Fitting a small helical binder to archaemetzincin

How does a small protein grip a surface made largely of loops, where exposed aromatic rings lie among charged side chains and open backbone groups? This site on archaemetzincin from Sulfolobaceae poses that problem: covering a greasy ring tends to pay, but covering a polar neighbour costs it its water.

The target sequence is: MTEMKILIVTLTYIEKSIIDEIVNNLSSYGLEVDILLDSRKYLPISAFNWERLQYDAEKVLSFLKSIHDFNYDSIIFLADSDGYIDGYNFVFGLTIDNFAIIFLHRLREEFYNRKPDLDLFMKRVVKEVTHEVGHTLGLSHCNTTGCVMNFSNSVEDVDKKQAKFCKNCAHKIEKLSKYLQQK

The starting binder, 68 residues forming a leading loop and two helices, is: SPIKDPELIVRYMQEDLAKFQVDLAKLQKEYAETVAAGLKESPKGKLLAKQIAFVQDQIVILKENLAQ

Here is the predicted structure of the unmutated complex.
Amino acid sequence: MTEMKILIVTLTYIEKSIIDEIVNNLSSYGLEVDILLDSRKYLPISAFNWERLQYDAEKVLSFLKSIHDFNYDSIIFLADSDGYIDGYNFVFGLTIDNFAIIFLHRLREEFYNRKPDLDLFMKRVVKEVTHEVGHTLGLSHCNTTGCVMNFSNSVEDVDKKQAKFCKNCAHKIEKLSKYLQQK
Amino acid sequence: SPIKDPELIVRYMQEDLAKFQVDLAKLQKEYAETVAAGLKESPKGKLLAKQIAFVQDQIVILKENLAQ
């Protein structure tokens, strides 16, 4: 087994069609993807900011790293909550080393007082998961038009980009995979 | 590879449930006082209502998990 291994840990219910599309997208880049359902759906109250009604992303990720012993190249947690880091009004996700947390709440049309849209939610989730996987594998933000590694300040920014790495970013992932195969 | 210590997570959830139950009682009292002062629709009243709803949802989730 020489492929880079990605673990997606769901801390919330997520429709199977969305999980399947995440796996399909990541697998197209030669990444092996496993899914772990954590039925506890637990985030600690110590990470919650009452005035903001948001989770502190750094505290959440630190907690999740502390309670898990995973042997994967990339570990992505999905939580149906809202998150922030100091100095920002919110974040869609945060990556530290090979761990990332993604906060799904703002990706839903319901957050913006609009009618639910499962297809749009799926597209946004696939983009954000792919983006954070890129970060866990060492990619930085990218300015190539439409690249999933473009920085996004809003769901409108997310909607403008594709769920695909540009050629340069995809090449970096391929190079890392070949390097690990030779070790 | 599963969770390192499943009993530790149960303990965390039990502690958080106890904290949320205390916090809910405090928030409900403060909200009742805010409403009685005519300030239900103020920024304070609106924030308290949202905090209560969040805590109520968290208590449901924690109780369901601990019942398993």
């Amino acid at each position: 087994m020489t492929e880079m291994k990605i673990l997606i840990v769901t801390l919330t219910y997520i429709e199977k069609s969305i999980i399947d599309e995440i796996v399909n997208n990541l697998s197209s880049y030669g990444l092996e993807v496993d899914i772990l359902l954590d039925s506890r759906k637990y985030l600690p109250i110590s990470a919650f900011n009452w005035e903001r009604l948001q989770y502190d992303a750094e505290k959440v990720l630190s907690f999740l790293k502390s309670i898990h012993d995973f042997n994967y190249d990339s570990i992505i947690f999905l939580a149906d909550s809202d998150g922030y880091i100091d100095g920002y009004n919110f974040v869609f996700g945060l990556t530290i080393d090979n761990f990332a947390i993604i906060f799904l709440h703002r990706l839903r049309e319901e957050f913006y007082n609009r009618k639910p849209d499962l297809d749009l939610f799926m597209k946004r989730v696939v983009k954000e998961v792919t983006h954070e996987v890129g970060h866990t594998l060492g990619l930085s933000h990218c300015n190539t038009t439409g690249c999933v590694m473009n920085f996004s300040n809003s769901v409108e920014d997310v909607d403008k980009k594709q769920a695909k790495f540009c050629k340069n970013c995809a090449h970096k992932i391929e190079k890392l995979s070949k390097y690990l195969q030779q070790k | 590879s599963p969770i390192k210590d499943p009993e530790l997570i149960v303990r965390y959830m039990q502690e958080d449930l106890a904290k949320f139950q205390v916090d809910l009682a405090k928030l409900q009292k403060e909200y009742a006082e805010t409403v009685a002062a005519g300030l239900k629709e103020s920024p304070k009243g609106k924030l308290l209502a949202k905090q209560i709803a969040f805590v109520q949802d968290q208590i449901v989730i924690l109780k369901e998990n601990l019942a398993q």

All structures and binding effects here are computed predictions, not measurements. Each round edits the binder and compares the variant with the reference, the best design so far. Target residues are always marked as such; all others are the binder's.

Does changing serine 1 to phenylalanine and isoleucine 9 to proline make a better or a worse binder? A worse one, by prediction. Ser1 has no lasting contact, while Ile9 rests against target Arg40 and Ile67. The variant cannot be placed reliably, so its contacts are unknown, though proline may disturb the first helix.

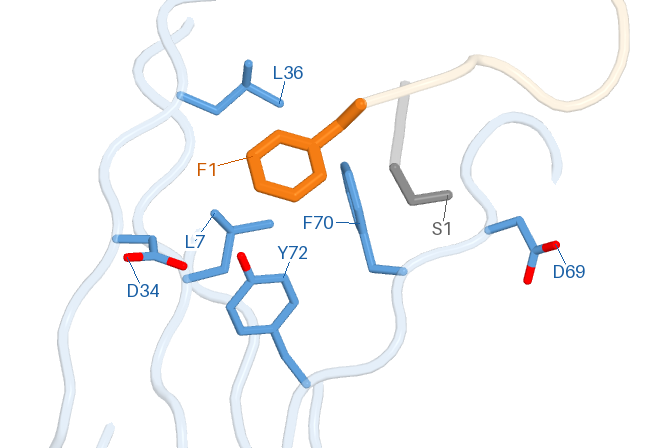
Serine 1 to phenylalanine, old side chain gray and new orange, with target residues including Leu36, Asp69 and Phe70 in blue. Each close-up shows one of several predicted models, with close polar atoms joined by dashes; the text goes by what most predictions agree on, which may be fewer bonds.

Is the isoleucine 3 to tyrosine variant expected to keep, gain or lose binding? It is expected to gain a great deal, and becomes the reference. Ile3 meets only target Arg40, whereas Tyr3 also lies against target Asp38, Ile67 and His68 and hydrogen-bonds to that aspartate. A ring with a polar tip seems well suited to this mixed patch.

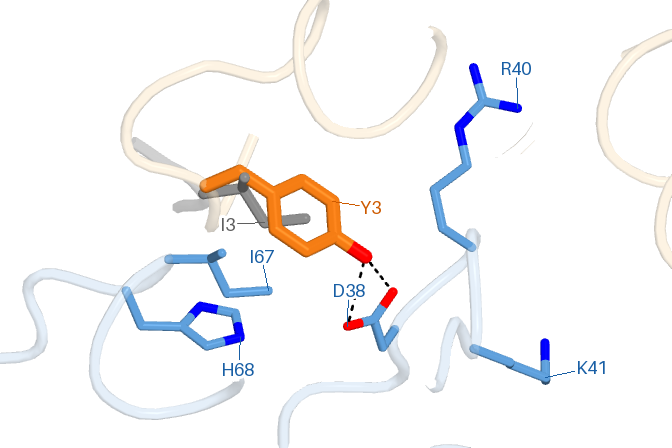
Isoleucine 3 to tyrosine, with target Asp38, Arg40, Ile67 and His68.

Which way does binding move with leucine 27 to lysine, leucine 47 to alanine and glutamine 51 to alanine? Downward, in the prediction. Lys27 leans on target Trp50, but Ala47 gives up target Leu53, and Ala51 loses glutamine's hydrogen bond to the target Trp50 backbone. The trimming probably matters, though no edit is tested alone.

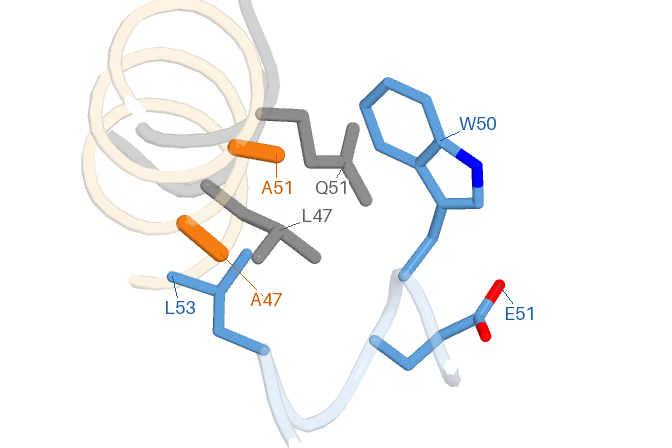
Glutamine 51 and leucine 47 to alanine, with target Trp50, Glu51 and Leu53.

Is the binder better or worse for changing methionine 13 to glutamine? It is predicted to be worse. Met13 lies against target Arg40 and Tyr42; Gln13 keeps the tyrosine contact and hydrogen-bonds to the arginine. Meanwhile Asn65 loses hydrogen bonds to target Ser39 and Arg40, so the new bond may not repay its cost.

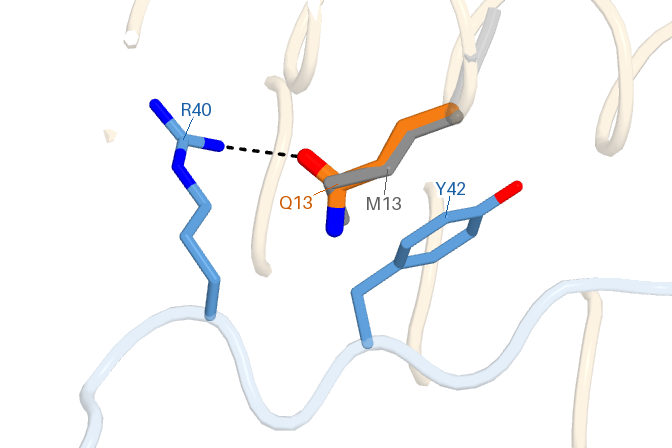
Methionine 13 to glutamine, with target Arg40 and Tyr42.

Should valine 55 to alanine with isoleucine 61 to methionine keep, gain or lose binding? A large gain is predicted, and both edits enter the reference. Ala55 touches target Trp50 as valine does, and Leu27 now settles against that ring too. Met61 only grazes target Kate-free Lys41, where Ile61 has no steady partner. The smaller alanine may let the ring seat better, but the credit cannot be divided.

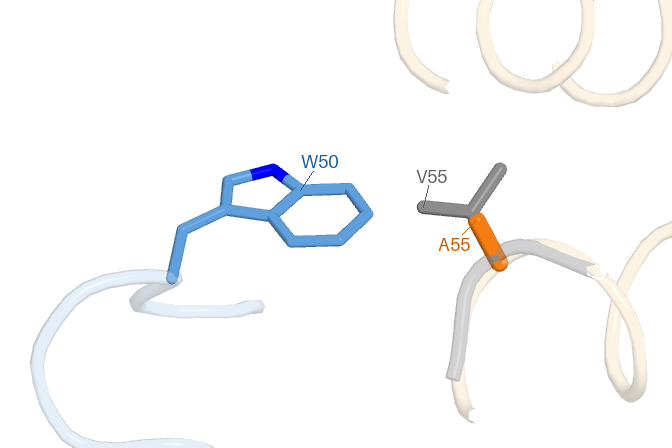
Valine 55 to alanine, with target Trp50.

In which direction do proline 2 to tyrosine, isoleucine 9 to tyrosine and tyrosine 12 to methionine shift binding? Steeply downward, as computed. Tyr2 lacks proline's contact and backbone hydrogen bond with target His68. Tyr9 adds contacts with target Tyr42 and Phe63, but Met12 loses the former, and Tyr3 leaves target Ile67. The added bulk may unsettle its neighbours.

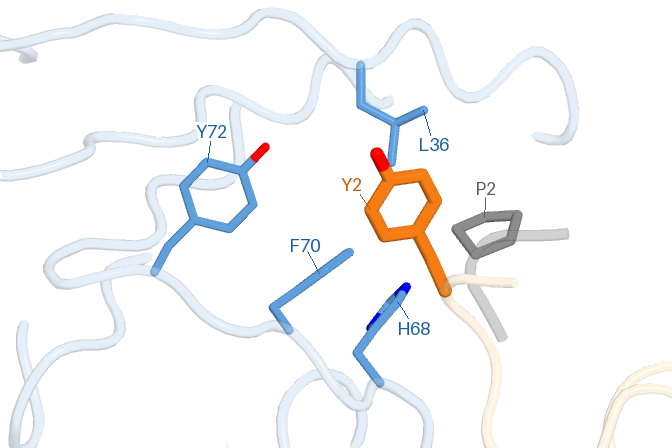
Proline 2 to tyrosine, with target Leu36, His68 and Phe70.

Does asparagine 65 to phenylalanine give a better or a worse binder? The prediction is a worse one. Asn65 hydrogen-bonds with target Ser39 and Arg40, including their backbone, while Phe65 merely rests on the arginine. A nonpolar ring is apparently a poor substitute for the amide.

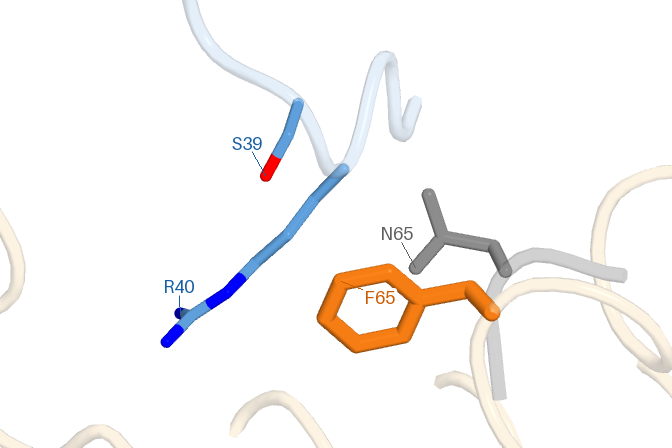
Asparagine 65 to phenylalanine, with target Ser39 and Arg40.

With proline 2 to phenylalanine and tyrosine 3 to tryptophan, is binding kept, gained or lost? Some is expected to be lost. Phe2 retains target Leu36 and Phe70 but lets go of target His68. Trp3 covers much of tyrosine's patch without bonding to target Asp38, suggesting that ring size cannot replace these polar contacts.

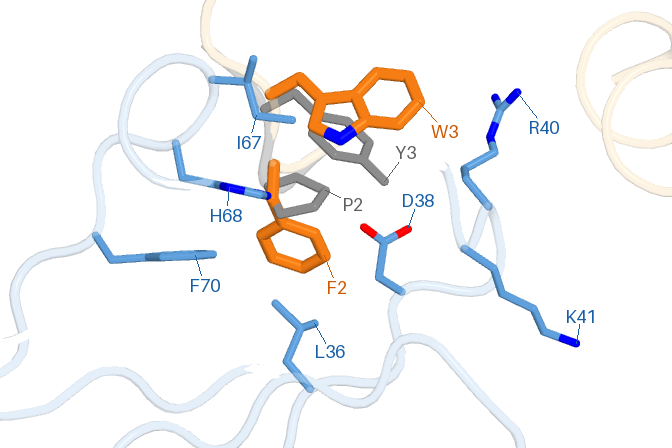
Tyrosine 3 to tryptophan and proline 2 to phenylalanine, with target Leu36, Asp38, Arg40 and His68.

Where does binding go with methionine 13 to glutamate, phenylalanine 20 to tyrosine and leucine 27 to phenylalanine? Upward, by prediction, and all three join the reference. Glu13 forms a salt bridge with target Arg40 while still touching target Tyr42. Like their predecessors, Tyr20 meets target Ile45 and Trp50, and Phe27 the same tryptophan. Charge pairing could explain the contrast with neutral Gln13, although glutamate is not tested alone.

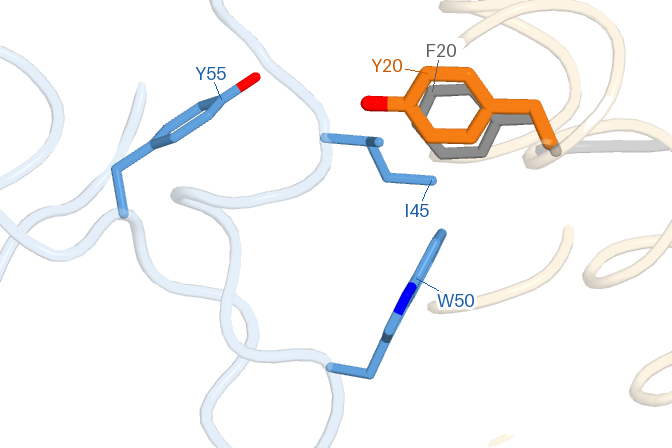
Phenylalanine 20 to tyrosine, with target Ile45, Trp50 and Tyr55.

Does arginine 11 to glutamine make the binder better or worse? Neither; predicted binding is comparable, and the reference stands. Both side chains lack a steady target contact, which probably explains the indifference.

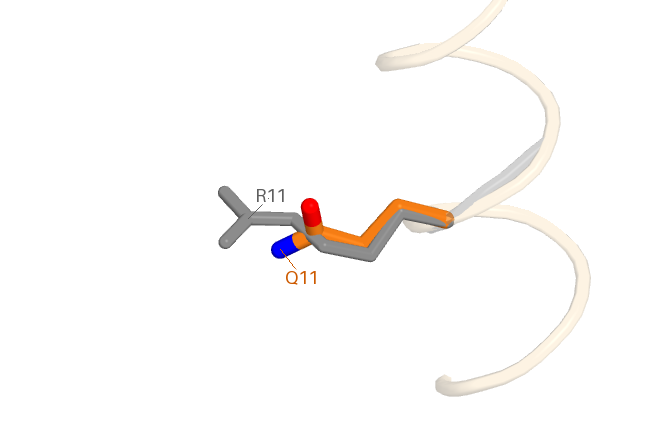
Arginine 11 to glutamine, with no target residue near enough to draw.

Is the lysine 19 to glutamate variant likely to keep, gain or lose binding? It is expected to keep it, and the edit is not carried forward. Either residue touches target Ile45, so the contact presumably depends on the carbon stem more than the charge.

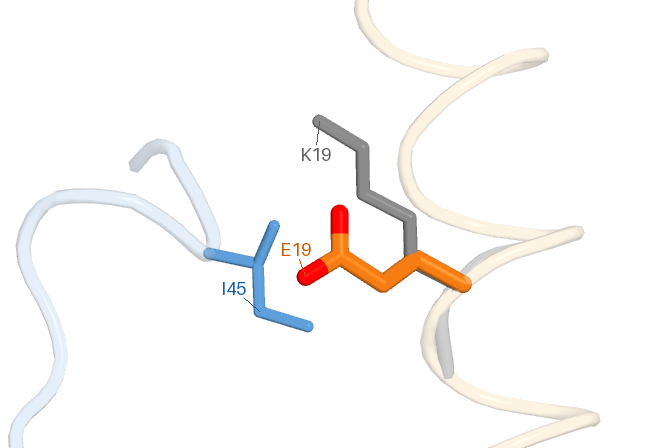
Lysine 19 to glutamate, with target Ile45.

Which way does alanine 55 to glutamine move binding? Modelled binding goes down. Gln55 still contacts target Trp50, but Asp23 loses its hold on that ring. Together with the valine round, this suggests that position 55 has little room to spare.

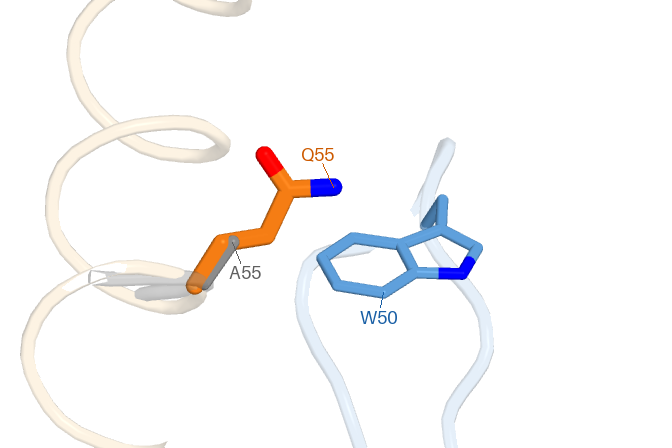
Alanine 55 to glutamine, with target Trp50.

Do tyrosine 3 to leucine, tyrosine 20 to tryptophan and phenylalanine 54 to tryptophan yield a better or a worse binder? A far worse one, as predicted. Leu3 loses the hydrogen bond to target Asp38 and the contact with target Arg40. Trp20 adds target Phe48, while Trp54 trades target Trp50 for target Ser81. Losing Tyr3 is a likely cause, given its earlier effect, but the larger rings may contribute.

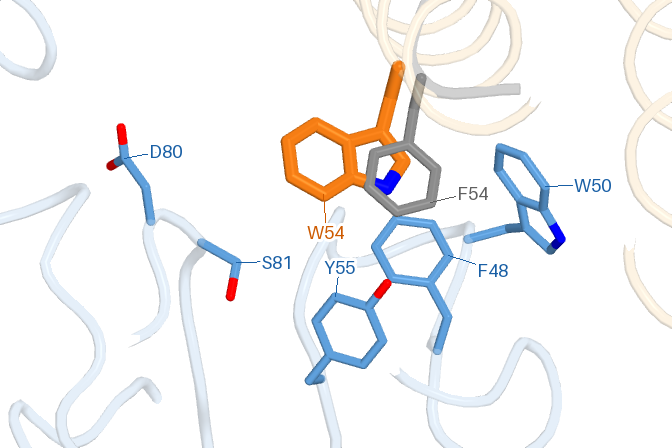
Phenylalanine 54 to tryptophan, with target Phe48, Trp50, Tyr55 and Ser81.

Is binding kept, gained or lost with aspartate 23 to isoleucine and methionine 61 to aspartate? It is predicted to be kept, leaving the reference unchanged. Ile23 takes over aspartate's contact with target Trp50. Asp61 drops methionine's contact with target Lys41, which therefore looks dispensable.

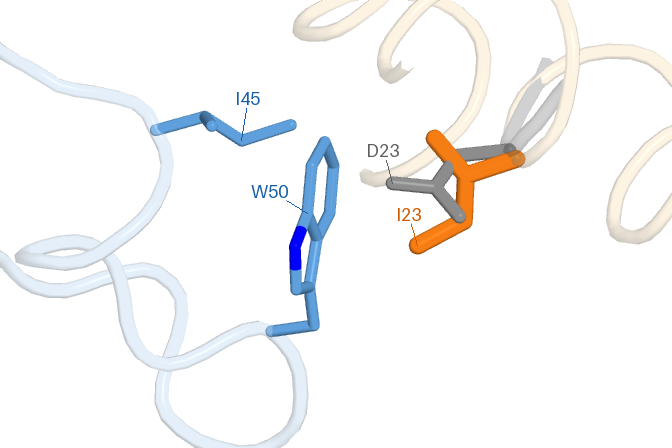
Aspartate 23 to isoleucine, with target Ile45 and Trp50.

Does tyrosine 20 to isoleucine send binding up or down? No clear shift is computed, and Tyr20 stays. Ile20 holds target Ile45 but no longer reaches target Trp50, perhaps tolerably because other binder residues still surround that ring.

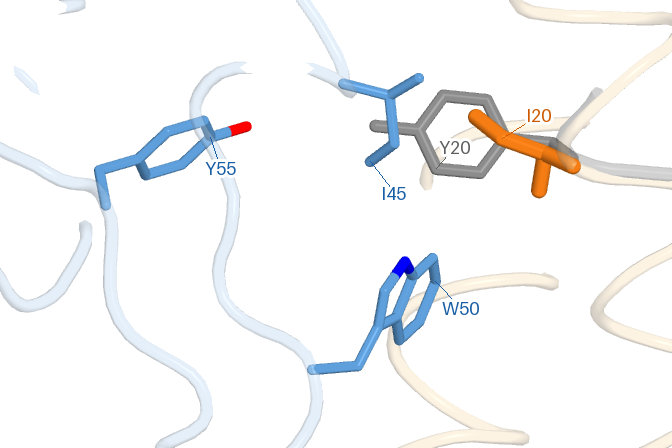
Tyrosine 20 to isoleucine, with target Ile45, Trp50 and Tyr55.

Is the binder better or worse with proline 2 to asparagine, aspartate 23 to asparagine and threonine 34 to valine? Neither, by prediction, so none is adopted. Unlike the aromatic replacements, Asn2 preserves proline's contacts, including the backbone hydrogen bond to target His68, and it adds a bond to target Asp38. Asn23 still touches target Trp50, and position 34 remains out of contact.

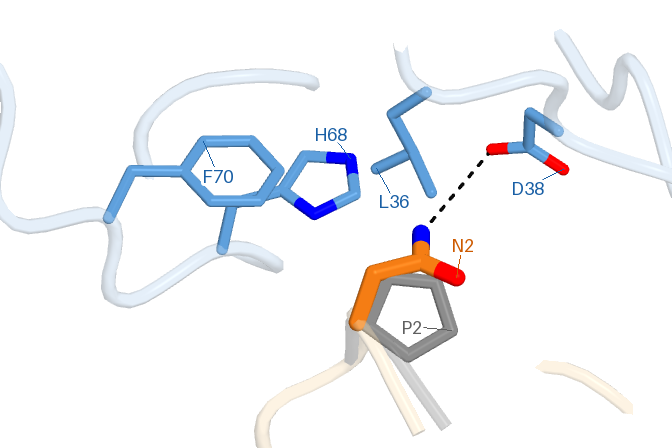
Proline 2 to asparagine, with target Leu36, Asp38, His68 and Phe70.

Should aspartate 16 to leucine with tyrosine 20 to phenylalanine keep, gain or lose binding? A large loss is predicted. Asp16 hydrogen-bonds to target Tyr42 and the backbone of target Ile45, whereas Leu16 only touches the isoleucine. Phe20 keeps tyrosine's partners and is present in earlier references, so suspicion falls mainly on the missing aspartate.

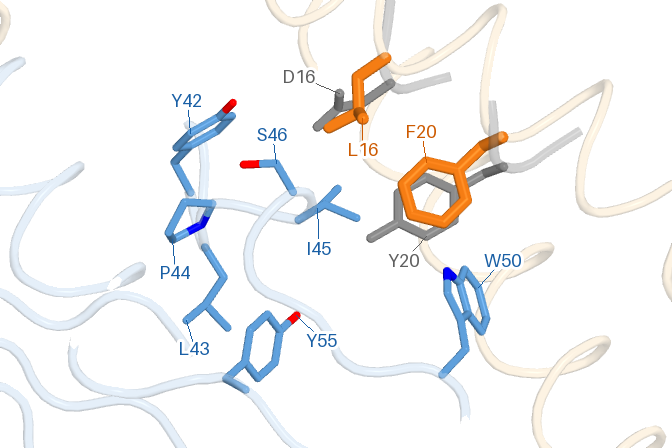
Aspartate 16 to leucine and tyrosine 20 to phenylalanine, with target Tyr42, Ile45 and Trp50.

The best design of the series carries Tyr3, Glu13, Tyr20, Phe27, Ala55 and Met61. It is predicted to bind far better than the start, with a confidently modelled interface.

Its sequence is: SPYKDPELIVRYEQEDLAKYQVDLAKFQKEYAETVAAGLKESPKGKLLAKQIAFAQDQIVMLKENLAQ

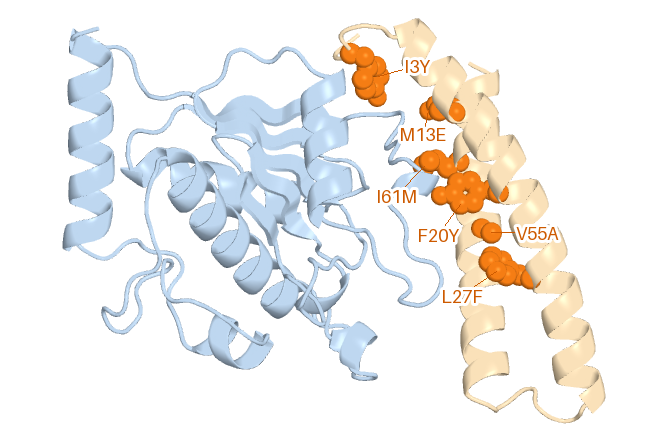
The final complex, target pale blue and binder pale orange, with side chains that differ from the start as orange spheres.

What does this target want from a binder? The predictions favor tyrosine at position 3, the only edit to bring a large gain alone, with its ring against target Arg40, Ile67 and His68 and a hydrogen bond to target Asp38. They also favor polar partners elsewhere: asparagine at 65 for the target Arg40 backbone and, judging from combined edits, glutamate at 13 for that arginine's charge and aspartate at 16 for target Tyr42 and the target Ile45 backbone.

Around target Trp50, the favored arrangement is a small residue at 55 among Phe27, Gln51 and Phe54, with Leu47 covering target Leu53. Positions 11, 19, 23, 34 and 61 tolerate the replacements tried, as do 20 with isoleucine and 2 with asparagine. The predictions argue against proline within the first helix, aromatic rings at 2, glutamine at 13 or 55, trimming 47 and 51 together, and exchanging the hydrogen-bonding side chains at 3, 16 or 65 for purely greasy ones.